Mutating a nanobody against 14-3-3-like protein 16r

The starting design was a 126-residue nanobody lying across a helical surface of 14-3-3-like protein 16r. All structures and binding outcomes here were computed, and none was measured.

Target sequence: MRICKDIANTELAPTHPIRLGLALNFSVFHYEILNSPDRACNLAKQAFDEAIAELDTLGEESYKDSTLIMQLLRDNLTLWTSDMQDDNSEEIKEAAPKPDNE

Starting design: DVQLVESGGGLVQAGGSLRLSCAASGFSISDYIMYWGRQAPGKGREWVSGIAGIGPTTAYASSVKGRFTISRDNAKNTLYLQMNNLKPEDTALYYCVKDKVRLLGGIVSFTEFDYWGQGTQVTVSS

This is the structural model for those sequences.
């Protein structure tokens, strides 16, 4: 998994559905199998943000798959953030704190 | 024997609504990404909207966002497209498509080809 992800990141644009799909799968593996929800969210957010930053690389023939996989990444992030029981801090990252984050 | 049978097309005036259905057989739609595509006269095929087989994830082409709603009923193995505020440029043959991207257990895998139904005609008069 990690070696295939590294090759995809080197050879494929961030919006390519194979790269997005590998990132999705790796993030789910961290969440479901490794019980590492923070790492899973970081991986999904990174893949989503990289794709958003390079939307101009989105090809006509692949954009339908890329769009849906990007939405899957975002929906997982929303779900996983809620499930981590950040108390009433839906102010979480965006509410008054912090920082850091970075 | 994968089969996709679309229905619900017809002639409608601009501003009107239609609901398309796609009865699937030979596979479970809950295992795949499903989508609607369309082909207007003299144009290539265009992706319209997609939906994951499980969970809430949907996506829409910008030209239909806010007007069309994709949905599914996994118990009936049926995909839907609710089309509101129809415009003449929505006139097309609409296809139900089994995406080459399989979604199972929250992870994706890729097959080689999409599988397209026969289509149902939607005609929007001005």
């Amino acid at each position: 998994m990690r070696i295939c992800k590294d090759i995809a990141n080197t050879e494929l644009a961030p919006t390519h559905p194979i790269r997005l799909g590998l990132a999705l799968n790796f993030s789910v593996f961290h969440y479901e199998i490794l019980n590492s929800p923070d790492r899973a969210c970081n991986l999904a957010k990174q893949a989503f943000d990289e794709a958003i930053a390079e939307l101009d690389t989105l090809g006509e023939e692949s954009y339908k798959d890329s769009t849906l996989i990007m939405q899957l990444l975002r929906d997982n992030l929303t779900l996983w953030t809620s499930d981590m029981q950040d108390d009433n801090s839906e102010e979480i990252k965006e509410a008054a704190p912090k920082p850091d984050n970075e | 024997d994968v089969q996709l049978v679309e229905s619900g097309g017809g002639l409608v005036q601009a501003g009107g609504s239609l609901r398309l259905s796609c009865a699937a057989s030979g596979f479970s739609i809950s295992d795949y990404i499903m989508y609607w595509g369309r082909q207007a006269p003299g144009k290539g095929r265009e992706w319209v909207s997609g939906i994951a087989g499980i969970g809430p994830t949907t996506a829409y082409a910008s030209s239909v966002k806010g007007r069309f709603t994709i949905s599914r009923d996994n118990a009936k193995n049926t995909l839907y497209l609710q089309m509101n505020n129809l415009k003449p440029e929505d006139t097309a043959l609409y296809y139900c498509v089994k995406d080459k991207v399989r979604l199972l257990g929250g992870i994706v895998s890729f097959t080689e080809f999409d599988y397209w139904g026969q289509g149902t005609q939607v005609t929007v008069s001005s």

Numbering runs sequentially along each chain, not by an antibody scheme. The binder's CDR3 loop laid Ile107, Val108 and Phe110 along the target between Pro17 and Val28. Binder Tyr35, Trp47, Asp99 and Asp114 surrounded target Lys64, while binder Ile33, Thr57 and Leu103 covered target Leu68 and Leu72. Below, mutated residues always belong to the binder and their contact partners to the target. The baseline is the best design so far.

1. The first mutant had lysine in place of Gly50, serine for Pro56, tyrosine for Lys100 and serine for Asp114. Gly50 had grazed Leu68 and Pro56 Asp75; Lys100 and Asp114 had formed salt bridges with Asp65 and Lys64, respectively. The way I saw it, this was a large predicted loss. No reliable pose emerged, perhaps because lysine crowded Leu68 or the bridges disappeared.

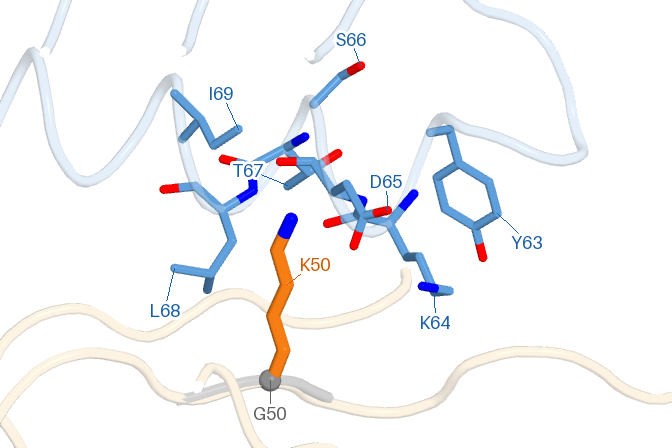
Lysine in place of Gly50, overlaid on the baseline pose near target Leu68, with the old residue gray, the new orange and the target's blue. These views use one predicted model apiece and draw its polar contacts as dashes; the text goes by what most predictions agree on, which may be fewer bonds.

2. Leucine went in place of Thr57, aspartate for Ala59, glutamate for Asp99 and glutamate for Val108. Thr57 had hydrogen-bonded to Asp75, Ala59 brushed Thr67 and Leu68, Asp99 paired with Lys64, and Val108 rested against Gly21 and Leu24. Introducing these sharply lowered predicted affinity. The binder could not be placed confidently; charges beside nonpolar surfaces probably cost too much to strip of water.

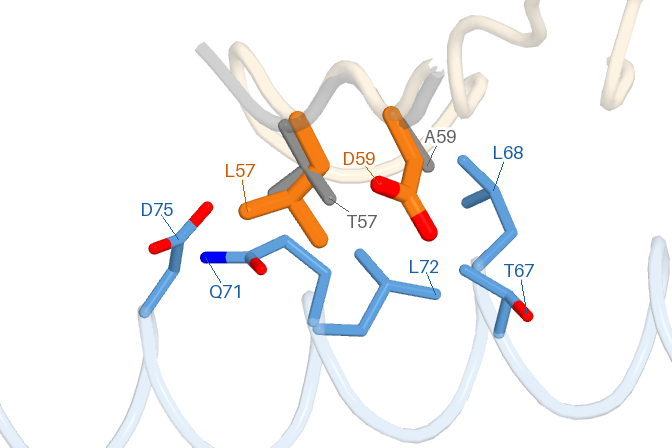
Leucine for Thr57 and aspartate for Ala59, overlaid near target Leu68 and Asp75.

3. Serine stood in place of Pro56, at the edge of Asp75, and tyrosine in place of Phe110, which had covered Pro17 and Ile18. The computed outcome, against the baseline, was a large loss. No dependable pose remained. The added hydroxyl may have suited that nonpolar patch poorly, or losing proline may have loosened CDR2.

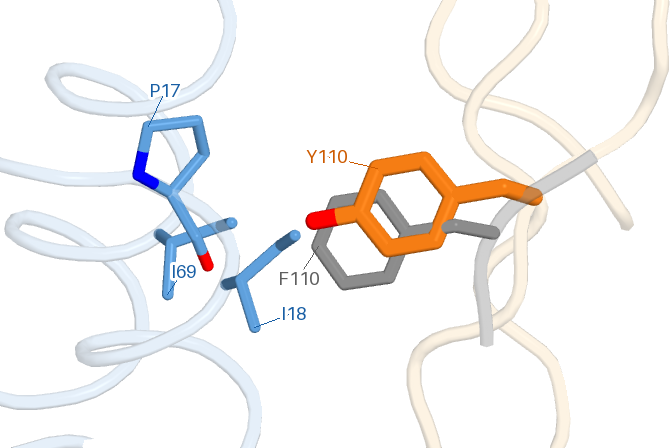
Tyrosine for Phe110 beside target Pro17, Ile18 and Ile69.

4. This mutant put alanine in place of Gly50, tyrosine for Asp99, glycine for Leu103 and glutamine for Gly106. Asp99 had bridged to Lys64, Leu103 had met Leu72, and both glycines had skimmed nonpolar residues. There was reason to expect much weaker binding. The pose was uncertain, plausibly because charge pairing and hydrophobic cover were removed together.

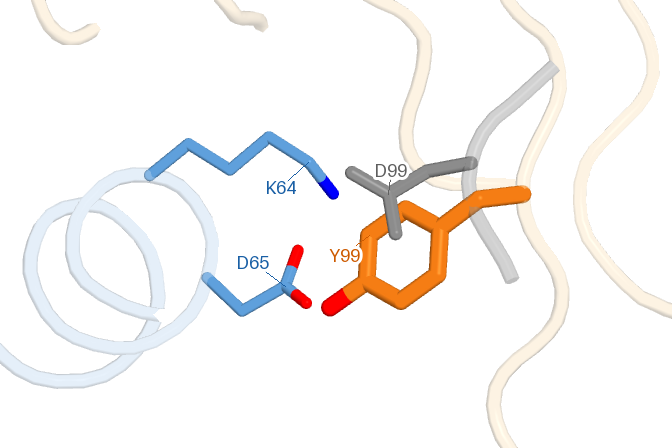
Tyrosine for Asp99, overlaid near target Lys64 and Asp65.

5. Valines went in place of Ile33 and Ile51, glutamate for Asp99 and alanine for Gly106. Ile33 had leaned on Leu68, which Ile51 grazed; Asp99 had paired with Lys64, and Gly106 skimmed Leu24 and Val28. I read the prediction as a large loss. Without a trustworthy pose the cause stayed unclear, though even conservative mutations can add up to a poor fit.

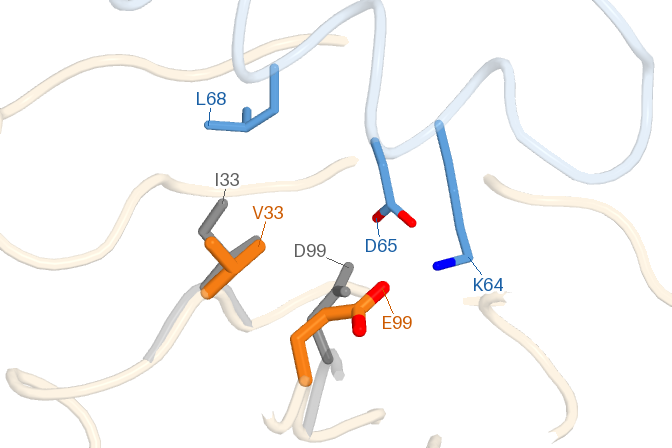
Glutamate for Asp99 and valine for binder Ile33, overlaid near target Lys64 and Leu68.

6. Next came tyrosine in place of Ile107, which had lain against Asn25 and Val28, and glutamate in place of Asp114, a partner of Lys64. Introducing them raised predicted affinity, making this the baseline. Tyr107 additionally reached Phe29, Glu114 kept the salt bridge, and binder Lys100 left both Asp65 and the like-charged Lys64. Aromatic packing or reduced repulsion may have helped.

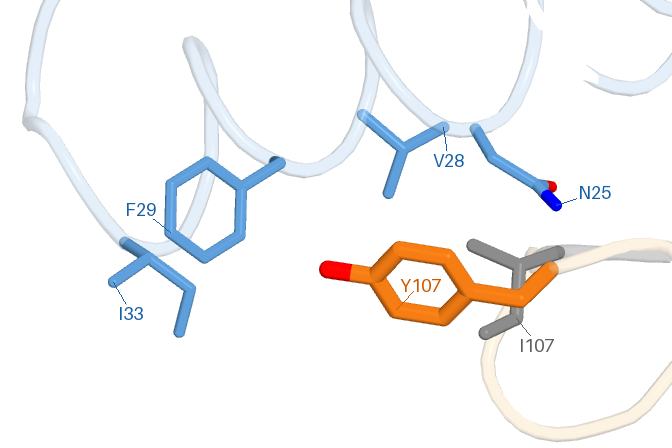
Tyrosine for Ile107 beside target Asn25, Val28 and Phe29.

7. Proline went in place of Gly50, valine for Thr57 and alanine for Gly106. The glycines had made only glancing contacts, while Thr57 had touched Gln71 and Leu72 and bonded to Asp75. Relative to the baseline, the modelled outcome was a large loss. The binder shifted: Pro50 met Lys64, Leu103 left Leu72, and Tyr107 left Phe29. Valine's lack of a hydroxyl for Asp75 possibly contributed.

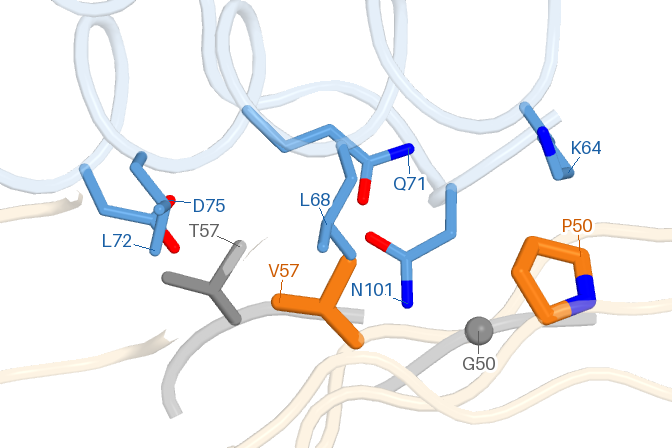
Valine for Thr57 and proline for Gly50 near target Lys64, Leu68 and Asp75.

8. Aspartate stood in place of Tyr35 and methionine in place of Asp99; both old residues had engaged Lys64. Binding could be expected to become far weaker. No convincing pose was found, suggesting that the new acid could not replace both the ring and the salt bridge.

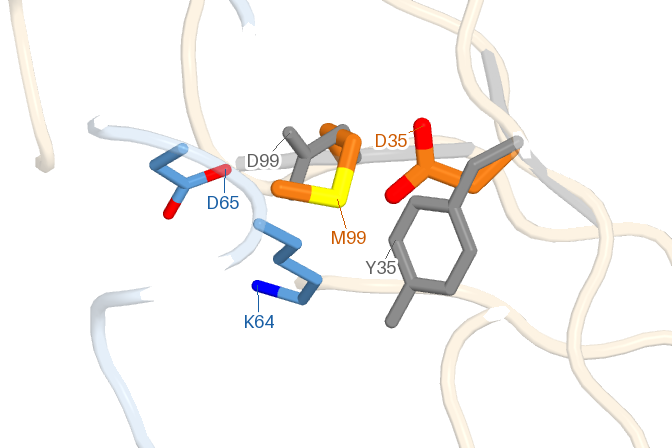
Methionine for Asp99 and aspartate for Tyr35, overlaid near target Lys64 and Asp65.

9. This mutant had serine in place of Thr57, valine for Leu103 and serine for Tyr107. The first two positions had shared Leu72, and the tyrosine had spanned Asn25, Val28 and Phe29. To my eye, this was a heavy predicted loss. Placement became unreliable, perhaps because shrinking all three side chains removed too much packing.

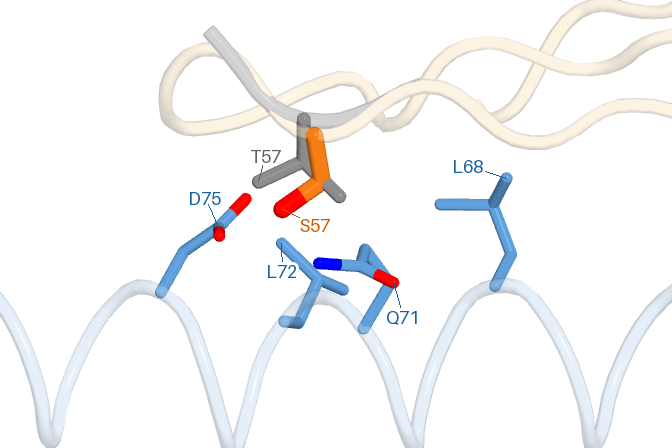
Serine for Thr57, overlaid near target Gln71, Leu72 and Asp75.

10. Isoleucine returned in place of Tyr107, which had reached Phe29, and aspartate in place of Glu114, beside Lys64; glutamate replaced Thr111, which had no lasting contact. Introducing these left predicted affinity about level, and the baseline stayed. The Phe29 contact vanished, while binder Lys100 regained its bridge to Asp65 and its proximity to Lys64. The contacts did not explain why reversing mutant 6 cost so little here.

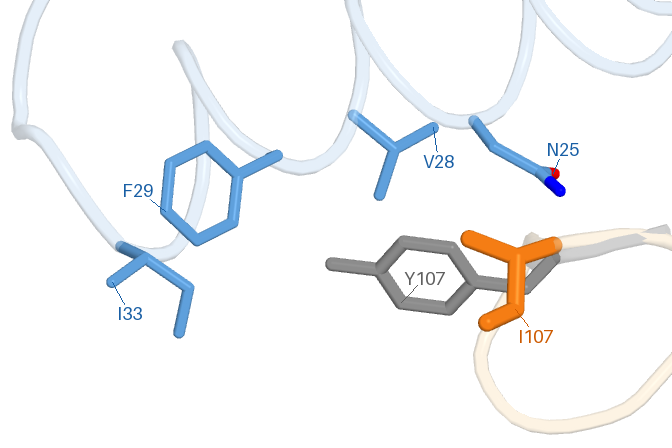
Isoleucine for Tyr107 beside target Asn25, Val28 and Phe29.

11. Serines went in place of Asp99 and Tyr107. Asp99 had paired with Lys64 while sitting near the like-charged Asp65, and Tyr107 had covered Asn25, Val28 and Phe29. The computed outcome against the baseline was a wash, so neither mutation was kept. Both serines made only faint contact, but binder Tyr35 gained hydrogen bonds to Asp65 and the backbone of Lys64 and Asp65, possibly offsetting the lost packing.

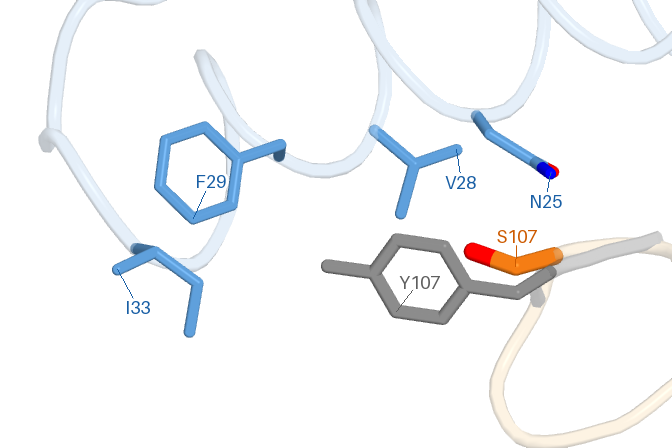
Serine for Tyr107 beside target Asn25, Val28 and Phe29.

12. Arginine went in place of Ile54, serine for Thr57, valine for Thr58 and isoleucine for Val101. Ile54 had lacked steady contact, Thr57 had bonded to Asp75, Thr58 grazed Leu68 and Gln71, and Val101 pressed against Asp65. There was reason to expect stronger binding, and this became the baseline. Ile101 additionally reached Ile69, Ser57 kept the hydrogen bond, and binder Pro56 settled against Asp75, although Leu103 left Leu72. Isoleucine's extra carbon was a plausible contributor.

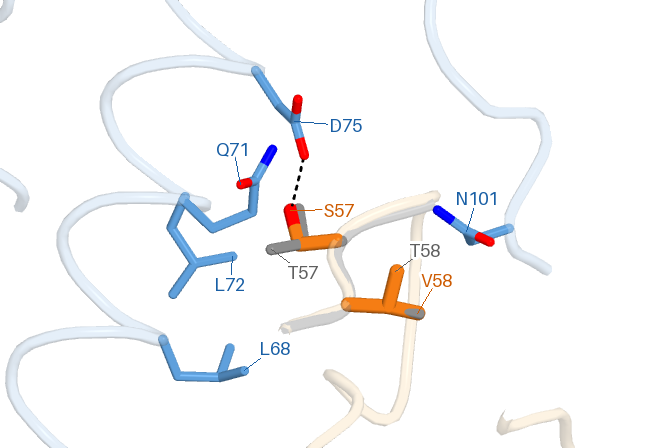
Serine for Thr57 and valine for Thr58 near target Gln71, Leu72 and Asp75.

13. Tryptophan stood in place of Tyr35, tyrosine for Gly50 and valine for Asp99. Tyr35 and Asp99 had flanked Lys64, and Gly50 had brushed Leu68. As I saw it, the prediction was a severe loss. No credible pose resulted; the larger rings may simply have lacked room.

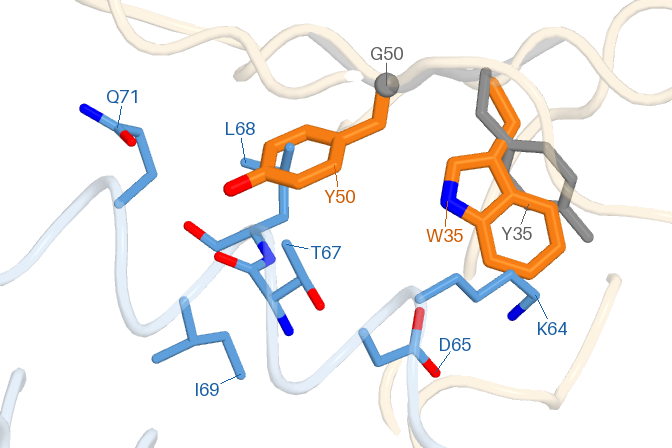
Tyrosine for Gly50 and tryptophan for Tyr35, overlaid near target Lys64 and Leu68.

14. Glutamines went in place of Tyr35 and Glu114, both partners of Lys64, with lysine for Ile51, which had grazed Leu68, and histidine for Ile101, which had met Asp65 and Ile69. Introducing them greatly lowered predicted affinity. The pose was unresolved, probably reflecting the combined loss of nonpolar packing and a salt bridge.

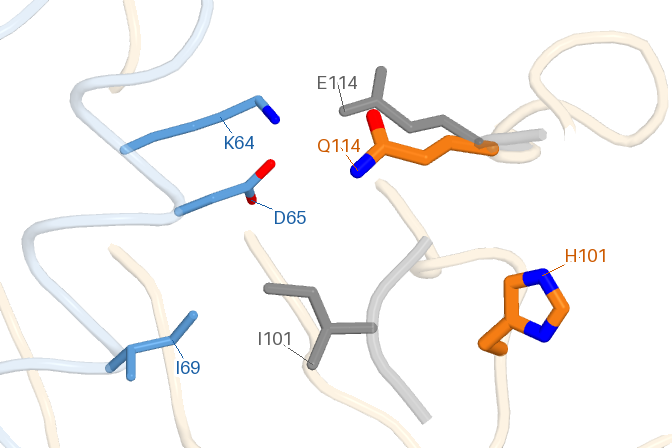
Histidine for Ile101 and glutamine for Glu114, overlaid near target Lys64, Asp65 and Ile69.

15. This mutant carried valine in place of Ile33, which had rested on Leu68, and serine in place of Phe110, which had covered Pro17 and Ile18. Compared with the baseline, the modelled outcome was a large loss. The pose shifted, and Val33 still reached Leu68, but Ser110 only grazed Ile18. The missing ring therefore seemed the likelier cause.

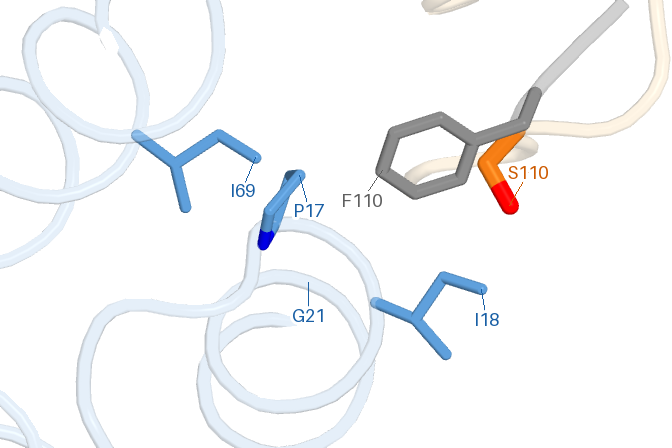
Serine for Phe110 beside target Pro17 and Ile18.

16. Proline went in place of Ala59, which had skimmed Thr67 and Leu68, and leucine in place of Ile101, against Asp65 and Ile69. Much weaker binding was to be expected. Leu101 kept those partners and Pro59 met Leu68 and Gln71, but binder Pro56 and Ser57 lost their packing against Asp75 and Leu72, respectively. Proline's constrained backbone may have distorted CDR2.

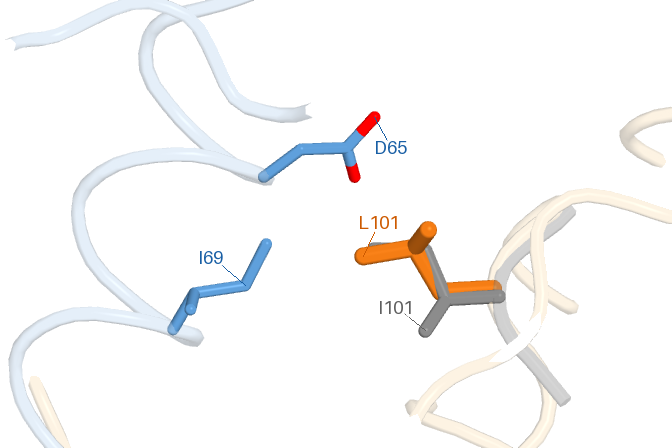
Leucine for Ile101 beside target Asp65 and Ile69.

17. Threonine went in place of Ser57, isoleucine for Val58 and serine for Asp99. Ser57 had bonded to Asp75, Val58 had brushed Gln71, and Asp99 had bridged to Lys64 close to Asp65. I took this as a predicted gain, and it became the baseline. Positions 57 and 58 kept their contacts, Ser99 had no steady partner, and binder Tyr35 formed the hydrogen bonds seen in mutant 11. Since both mutants shared Ser99, removing the acid probably let Tyr35 engage Asp65.

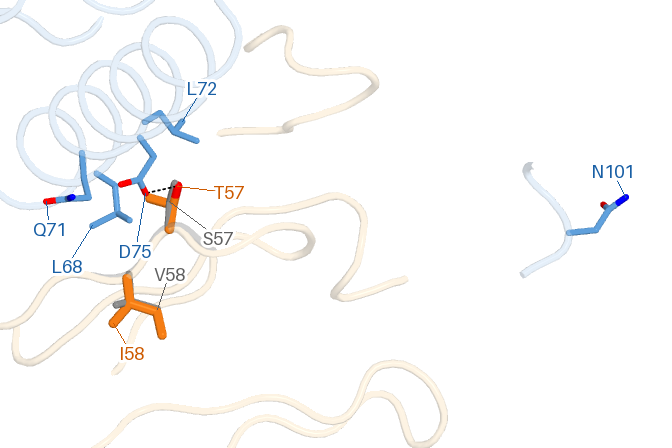
Threonine for Ser57 and isoleucine for Val58 near target Gln71, Leu72 and Asp75.

18. Tyrosine stood in place of Ala59, lysine for Ser99 and aspartate for Tyr107. Ala59 had grazed Thr67 and Leu68, Ser99 had touched nothing consistently, and Tyr107 had covered Asn25, Val28 and Phe29. Introducing these cut predicted affinity steeply. No firm pose emerged; crowding at position 59 or charge beside Val28 and Phe29 could have been responsible.

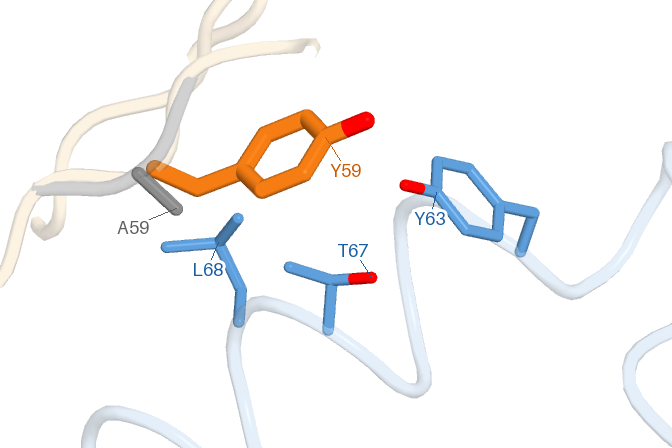
Tyrosine for Ala59, overlaid near target Tyr63, Thr67 and Leu68.

19. Glutamate went in place of Ile33, glutamine for Tyr35, phenylalanine for Leu103 and tryptophan for Tyr107. Ile33 had contacted Leu68, Tyr35 had bonded to Lys64 and Asp65, Leu103 was again against Leu72, and Tyr107 had reached Phe29. The computed outcome against the baseline was a loss. Phe103 added Leu68 and Trp107 added Met1, but Glu33 sat near the like-charged Asp65, and Gln35 lacked tyrosine's backbone hydrogen bonds. Those polar costs apparently outweighed the extra packing.

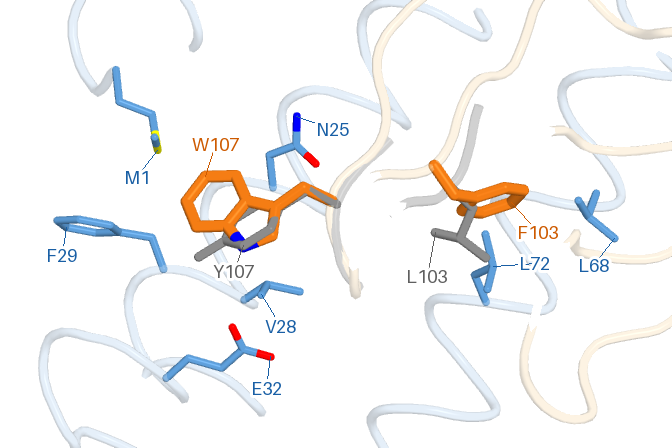
Tryptophan for Tyr107 and phenylalanine for Leu103 near target Met1, Phe29, Leu68 and Leu72.

The best design overall was mutant 17, predicted to bind far better than the start and placed with confidence. It carried forward Arg54, Ile58, Ser99, Ile101, Tyr107 and Glu114.

Final design: DVQLVESGGGLVQAGGSLRLSCAASGFSISDYIMYWGRQAPGKGREWVSGIAGRGPTIAYASSVKGRFTISRDNAKNTLYLQMNNLKPEDTALYYCVKSKIRLLGGYVSFTEFEYWGQGTQVTVSS

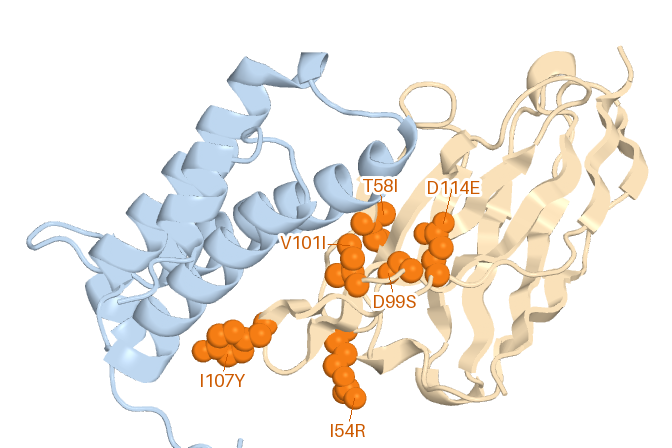
The final complex, with the target pale blue, the binder pale orange and side chains differing from the start as orange spheres.

The predictions favored a binder that combined nonpolar cover with well-placed polar groups. The cover came from aromatic Phe110 on target Pro17, Ile18 and Ile69, and from aliphatic Val108, Ile33, Ile101 and Leu103 on target Leu24, Leu68, Ile69 and Leu72, respectively. Binder Tyr107 extended it to target Phe29, although isoleucine and serine were tolerated there in some combinations.

Around target Lys64 and Asp65, they favored the binder's Tyr35 and Trp47 rings, an acid at 114 and a small, neutral serine at 99. Target Asp75 was best served by a hydroxyl at binder position 57, from threonine or serine.

Because mutations always came in groups, the warnings remained inferences. The predictions favored keeping binder Gly50, Ala59 and Gly106 small, keeping Tyr35 and Phe110 intact, and avoiding bulk at 99, new prolines in CDR2, charges against nonpolar patches and extra acids beside target Asp65.